Antibody Fv variants against aspartate 1-decarboxylase

The target was bacterial aspartate 1-decarboxylase.

Target sequence: MLSVFLKAKLHHLTVTAAELNYQGSLTLDPDFMEMVGLRQFEKILVANLENGERFETYAIAGHRGSKVCCLNGATAHKGAVGDRVIVFSFCMLDEAEIESHQPRIAVFGDANAVIRRSPI

Starting Fv, with heavy (HC) and light (LC) chains each numbered sequentially: VH: EVQLVQSGAEVKKPGESLKISCKGSGYKIGSYFIGWVRQMPGKGLEWMGMIFPLFKESYYSEKFKVQVTISADKSISTAYLQWSSLKASDTAMYYCARANVQQTYFLDYWGQGTLVTVSS VL: DIVMTQTPLSLSVTPGQPASISCRSSQSLIDSYGNKFLHWYLQKPGQSPQLLIYEISNRFSGVPDRFSGSGSGTDFTLKISRVEAEDVGVYYCMQTYELPLTFGQGTKVEIK

Co-folded model of the target and the binder:
């Protein structure tokens, strides 16, 4: 039996742009993605702290060092520049994998500065 | 319609201070880098630096890092390039340009330029 | 810093004829995600620069289809299929792979 577990979390990212003219996705700084093992085209869940929206999309890699978090396409209707969001990805684990699993988490502060990473 | 409108031409003497402006319209200035590009008379283009107004973070070419200050006032959609003490070698055309934040920093819209003349 | 080298530095073209401008970078301008960091600009006489081609091959809004870009890795080309009088000016390639952003020296295109 496979169970769904948290794999990766980007906690409290600030939305830096919203662009209707792109395919529905979330553009992220590859530095952020790599901190938590998030891959390009990986399915993600996004929760918007400012308006309560929750939606699914996929991650795409933007410019390294830009600190970008951009809502593209239809997701641009789910938030605004300056909103804080949480980005999750999940994995499926069998019983043998559960005990050794540790989700990778990054916590962000002002200006999308990384203030904490885990595993802890 | 995206527009960048720069302040007018300046004639200055060596040692004087100067602050030139670039006002953006038709987009949210805080979601894009604003870059500054120098063109000396009869010469090519030189990138000086840029600012991301949402985070108030400036980045400089090493050549210009101690010579100029790049700043922004998001509330009036304006970026600035500033010298504390002009030199005759600062005589040039100065352009502001908007950088796309999504994947690459290409400069999509440009201001009209500000001619700065520094002569004794 | 990434050095951008344009050839030729000056080009004189009969109207209606093709033109080709080369740009070479000192390192690859394509990252491991496939992002492309090479762009082309035209500065017409007395005007500010304007974006022509972004990310190697994409024409910017309002740019005629006689302009095309191609290339890979470190070698890039801007082509004008049929040069018109309004195409005169200085063409620049620019890299945005890393800071500082850098331009090529420029290629002056004239009508003969």
């Amino acid at each position: 039996m496979l169970s769904v577990f948290l794999k990766a979390k980007l906690h409290h990212l600030t939305v830096t742009a919203a662009e209707l003219n792109y395919q529905g996705s979330l553009t992220l700084d590859p530095d952020f993605m790599e901190m938590v093992g998030l891959r390009q085209f990986e399915k993600i869940l996004v929760a918007n702290l400012e308006n309560g929206e929750r939606f699914e999309t996929y991650a795409i890699a933007g410019h390294r060092g830009s600190k970008v978090c951009c809502l593209n396409g239809a997701t641009a209707h789910k938030g605004a520049v300056g909103d804080r969001v949480i980005v999750f990805s999940f994995c499926m684990l069998d019983e043998a994998e559960i005990e050794s699993h540790q989700p990778r988490i990054a916590v962000f502060g002002d200006a999308n500065a990384v203030i904490r990473r885990s595993p802890i | 319609e995206v527009q960048l409108v720069q302040s007018g031409a300046e004639v200055k003497k060596p040692g004087e201070s100067l602050k030139i402006s670039c006002k953006g319209s038709g987009y949210k200035i805080g979601s894009y880098f604003i870059g500054w590009v120098r063109q000396m008379p009869g010469k090519g283009l030189e990138w000086m630096g840029m600012i991301f107004p949402l985070f108030k973070e400036s980045y400089y070419s090493e050549k210009f890092k101690v010579q100029v200050t790049i700043s922004a006032d998001k509330s009036i959609s304006t970026a600035y390039l500033q010298w504390s003490s002009l030199k005759a070698s600062d005589t040039a055309m100065y352009y502001c340009a908007r950088a796309n934040v999504q994947q690459t920093y290409f400069l999509d819209y440009w201001g009209q330029g500000t001619l700065v003349t520094v002569s004794s | 810093d990434i050095v951008m080298t344009q050839t030729p530095l000056s080009l004189s073209v009969t109207p209606g004829q093709p033109a080709s401008i080369s740009c070479r970078s000192s390192q690859s301008l394509i990252d491991s995600y496939g992002n492309k960091f090479l762009h082309w600009y035209l500065q017409k006489p007395g005007q500010s620069p304007q974006l022509l081609i972004y990310e190697i091959s994409n024409r910017f809004s309002g740019v005629p289809d006689r302009f095309s870009g191609s290339g890979s890795g470190t070698d890039f080309t801007l082509k004008i299929s049929r040069v018109e009088a309004e195409d005169v000016g200085v063409y620049y390639c620019m890299q945005t792979y890393e800071l500082p952003l850098t331009f090529g020296q420029g290629t002056k295109v004239e009508i003969k």

All structures were predicted, and every binding outcome was computed from them rather than measured.

1. HC S31→W replaced a CDR-H1 serine that hydrogen-bonded to the backbone of target T16 and rested against A17. The variant was far less likely to bind than the starting design, by the model. No reliable complex emerged, perhaps because this close contact left no room for an indole.

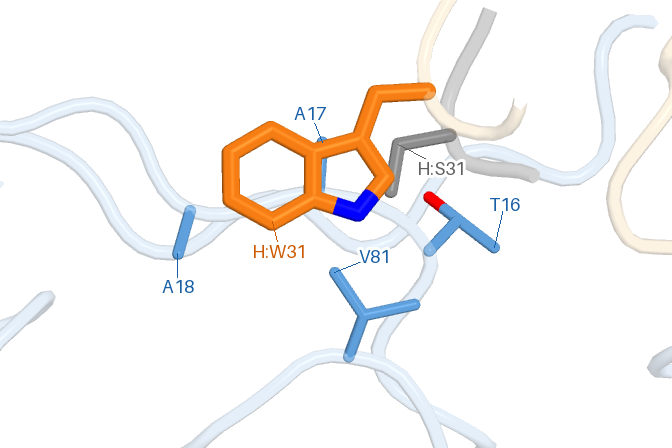
HC S31→W near target T16, A17, A18 and V81, with the old side chain gray, the new one orange and target residues blue. Throughout, dashed lines are the polar contacts of just the one model drawn; the text follows the consensus of the predictions, so the two can differ.

2. HC L54→Y + HC Y105→D altered a CDR-H2 leucine touching target T16 and V81 and a CDR-H3 tyrosine touching target H63 and S66. The pair was expected to reduce affinity sharply. Its placement was uncertain, and either added bulk or new charge could have been responsible.

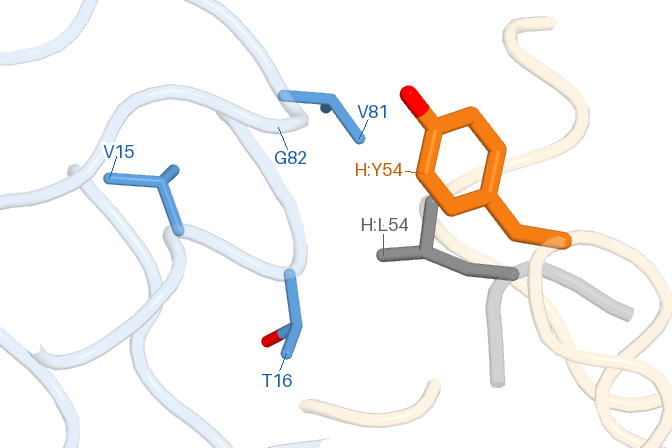
HC L54→Y, overlaid on the earlier pose, with target V15, T16, V81 and G82.

3. HC F55→Y + LC Y33→F added one hydroxyl and removed another. The CDR-H2 phenylalanine had contacted target T14, T16, A111 and N112, while the CDR-L1 tyrosine lay against target P30, Q40 and A61 and hydrogen-bonded to E34. Modelled binding became much less likely. No dependable pose remained, possibly reflecting crowding at HC 55 or loss of the E34 bond.

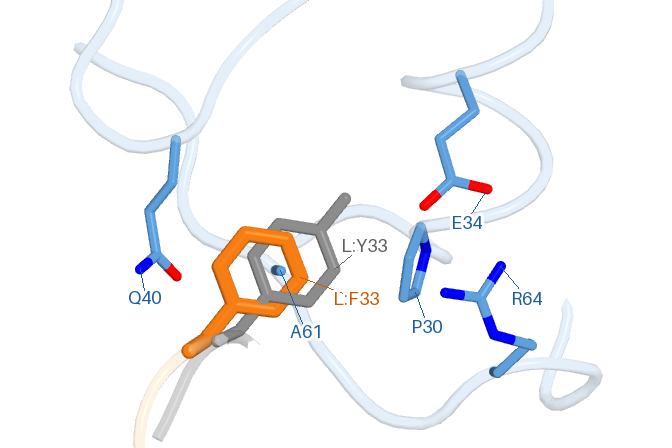
LC Y33→F, overlaid on the earlier pose, with target P30, E34, Q40, A61 and R64.

4. HC Y32→N + LC Y33→S shortened two CDR1 tyrosines, hydrogen-bonded to target E19 and E34 respectively. A large reduction in affinity was expected. The Fv could not be placed with confidence; short polar side chains may have been unable to reach either glutamate.

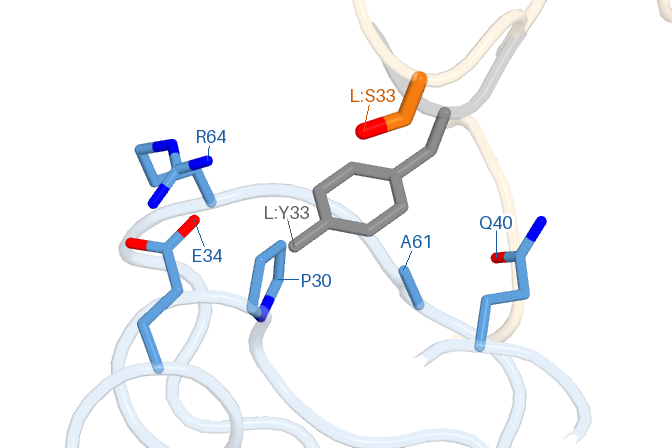
LC Y33→S with target P30, E34, Q40, A61 and R64.

5. HC V101→I + HC Q102→I changed adjacent CDR-H3 residues. The valine had grazed target A17 and V68, and the glutamine had contacted target E19, Y22 and C70 and hydrogen-bonded to N72. The variant was expected to enhance affinity and became the current lead. HC I101 settled against target V68, while HC I102 kept the glutamine's packing partners and added target A17. Better nonpolar packing probably outweighed the lost bond, though neither change was tested alone.

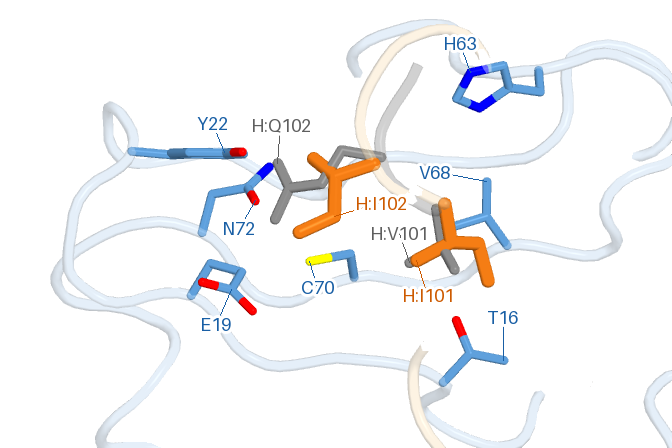
HC V101→I + HC Q102→I with target T16, E19, Y22, H63, V68, C70 and N72.

6. HC F55→S removed the ring lying across target T14, T16, A111 and N112. By the model, this variant was far less likely to bind than the current lead. It gave no convincing pose, suggesting that serine could not replace the ring's broad hydrophobic surface.

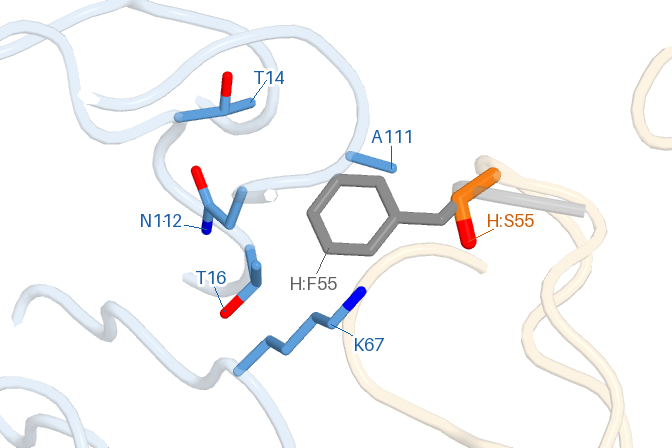
HC F55→S, overlaid on the earlier pose, with target T14, T16, K67, A111 and N112.

7. HC Y105→G removed the side chain resting on target H63 and S66. The change was expected to enhance affinity greatly and was carried forward. Glycine only brushed H63, but new packing appeared elsewhere: HC Y32, F33 and F55 against target E19, S66 and K67, respectively. Removing the bulky ring may have let the surrounding loops seat more closely.

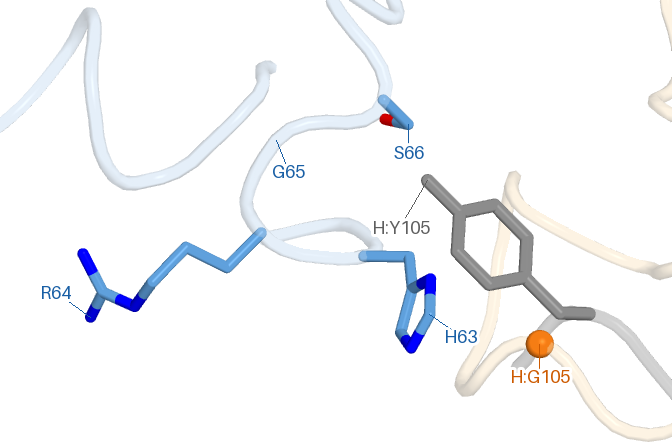
HC Y105→G with target H63, R64, G65 and S66.

8. HC L54→H + HC E57→Q replaced the leucine touching target T16 and V81 and a CDR-H2 glutamate salt-bridged to target K67. Predicted binding was much less likely than for the current lead. No reliable arrangement was found, plausibly because a hydrophobic contact became polar, a charge pair was lost, or both.

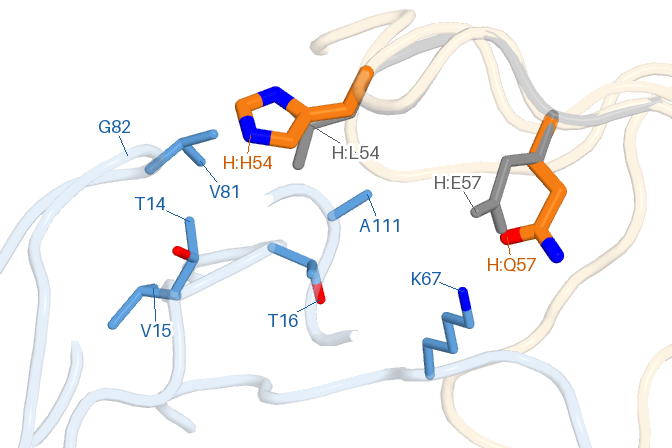
HC L54→H + HC E57→Q, overlaid on the earlier pose, with target residues including T16, K67 and V81.

9. HC K28→T exchanged a CDR-H1 lysine that only skimmed target V81. Expected affinity was essentially unchanged, and the current lead kept its lysine. Threonine made no persistent contact, consistent with a peripheral position.

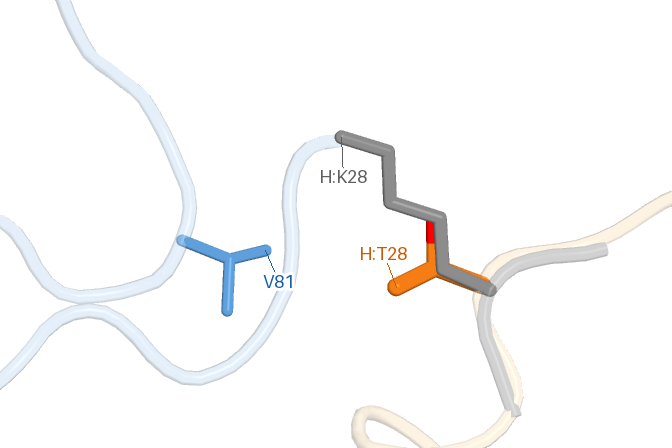
HC K28→T with target V81.

10. HC F52→N + HC K56→L changed a CDR-H2 phenylalanine lying against target T16 and a nearby lysine with no lasting target contact. The variant was far more likely to bind, by the model, and became the current lead. HC N52 lightly touched target S66, and HC L56 remained unengaged. These contacts did not explain the gain or show which change produced it.

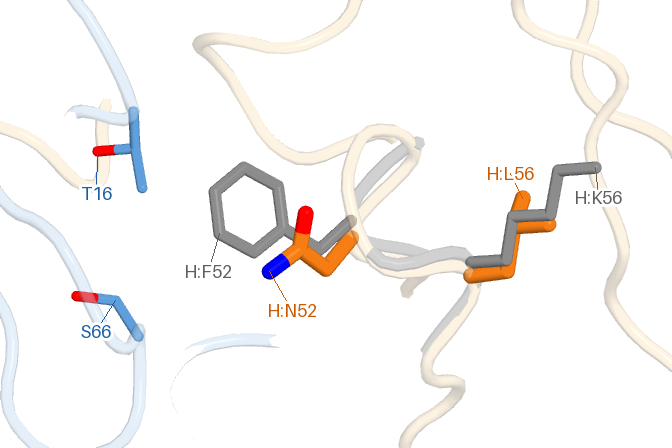
HC F52→N + HC K56→L with target T16 and S66.

11. HC G105→N added a side chain where glycine had scarcely reached target H63. It was expected to reduce affinity relative to the current lead. Asparagine packed against H63 and hydrogen-bonded to it, but LC F37 lost its contact with that histidine. The new interaction apparently did not repay the cost of filling this space.

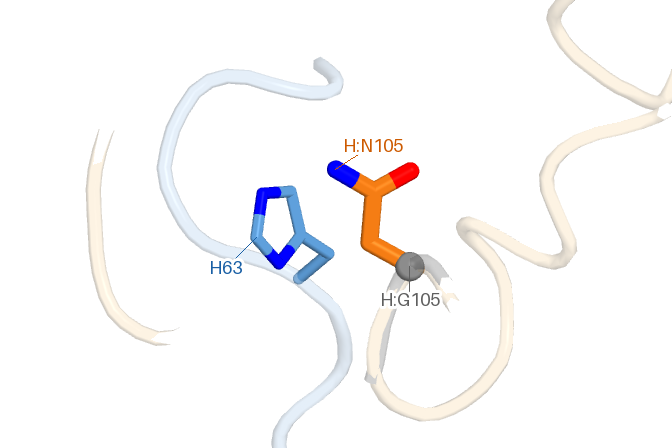
HC G105→N with target H63.

12. HC I101→Q replaced an isoleucine that by now contacted target H63, S66 and V68 and shared a backbone-to-backbone hydrogen bond with H63. The model made binding less likely. Glutamine still touched H63 and S66 and hydrogen-bonded to H63, but the backbone pairing and V68 contact disappeared. A branched nonpolar side chain probably suited that valine better.

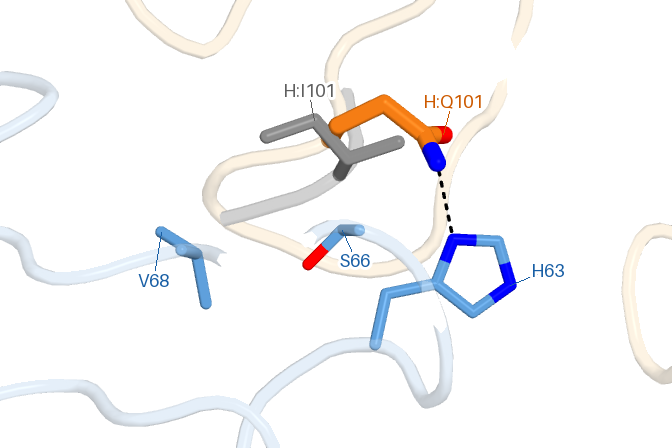
HC I101→Q with target H63, S66 and V68.

13. HC F55→L + HC Y59→F altered the ring now covering target T16, K67, A111 and N112 and a CDR-H2 tyrosine grazing target G65. The changes were expected to reduce affinity substantially. Leucine retained only K67 and A111, while HC F59 still grazed G65. HC K28 and S31 gained hydrogen bonds to the target's A18 backbone and E19, respectively, but HC S31 lost its A17 packing and HC Y32 its E19 bond. Reduced coverage at HC 55 was a plausible cause, though it was not isolated.

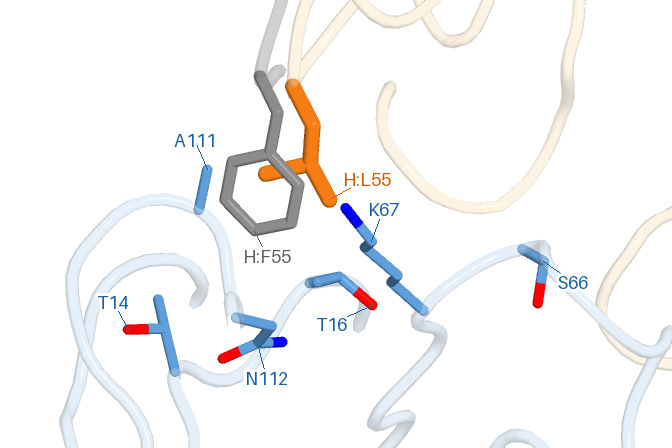
HC F55→L with target T14, T16, S66, K67, A111 and N112.

14. HC Y32→D + LC F37→E put acids in place of the tyrosine bonded to target E19 and a CDR-L1 phenylalanine touching target H63. Binding was far less likely, by the model. Aspartate made no stable contact, perhaps repelled by E19, and glutamate hardly reached H63. LC Y33 gained packing with target E34, but HC S31, HC Q103 and LC T96 lost interactions with target A17, Y22 and H63, respectively.

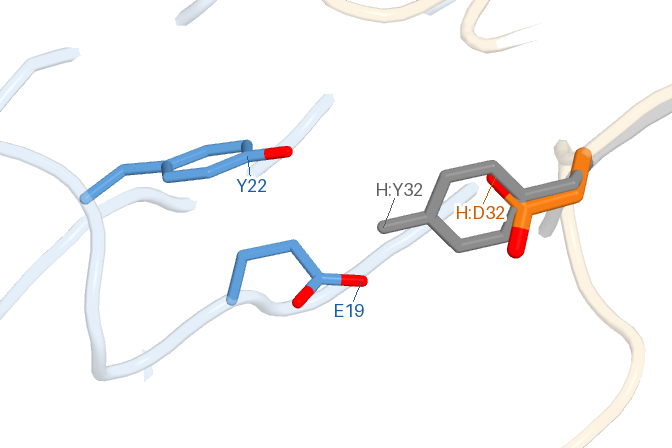
HC Y32→D with target E19 and Y22.

15. HC E57→R + HC G105→Q reversed the charge paired with target K67 and enlarged the residue beside target H63. A steep reduction in affinity was expected. No trustworthy pose resulted; repulsion from K67 and crowding near H63 were both possible causes.

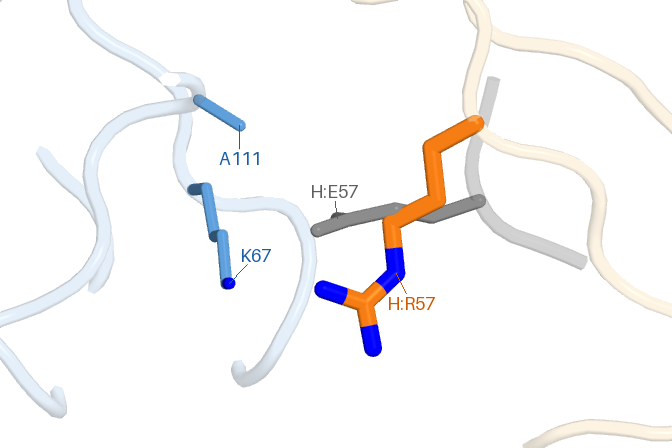
HC E57→R with target K67 and A111.

The best design overall was variant 10, carrying HC F52→N + HC K56→L + HC V101→I + HC Q102→I + HC Y105→G. Its interface was confidently predicted, and by the model it was far more likely to bind than the starting Fv.

Final sequence: VH: EVQLVQSGAEVKKPGESLKISCKGSGYKIGSYFIGWVRQMPGKGLEWMGMINPLFLESYYSEKFKVQVTISADKSISTAYLQWSSLKASDTAMYYCARANIIQTGFLDYWGQGTLVTVSS VL: DIVMTQTPLSLSVTPGQPASISCRSSQSLIDSYGNKFLHWYLQKPGQSPQLLIYEISNRFSGVPDRFSGSGSGTDFTLKISRVEAEDVGVYYCMQTYELPLTFGQGTKVEIK

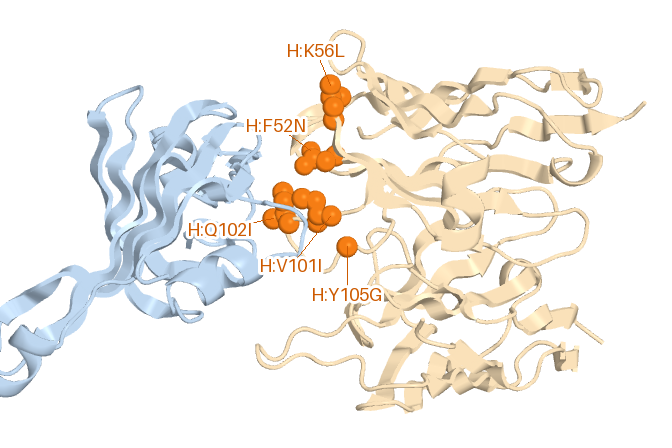
The final complex, with the target pale blue, the binder pale orange and side chains differing from the start as orange spheres.

Against this target, the predictions favored a CDR-H3 with branched hydrophobic residues: HC I101 against target H63, S66 and V68, and HC I102 against target A17, E19, Y22, T27 and C70. Target H63 was held by backbone hydrogen bonds from HC I101, Q103 and T104 and LC T96, and by the LC F37 ring, with glycine preferred beside it at HC 105. HC N100 and Q103 hydrogen-bonded to target Y22.

Around this core, the favored design kept a small residue at HC 31, tyrosines at HC 32 and LC 33 facing target E19 and E34, leucine at HC 54, phenylalanine at HC 55 and an acid at HC 57 facing target K67. HC N52 and L56 were favored as a pair. Single changes argued against bulk at HC 31, serine at HC 55 and polar amides at HC 101 or 105. Paired changes suggested, less directly, avoiding acids at HC 32 or LC 37, loss of either glutamate-bonded tyrosine, and disruption of the K67 salt bridge.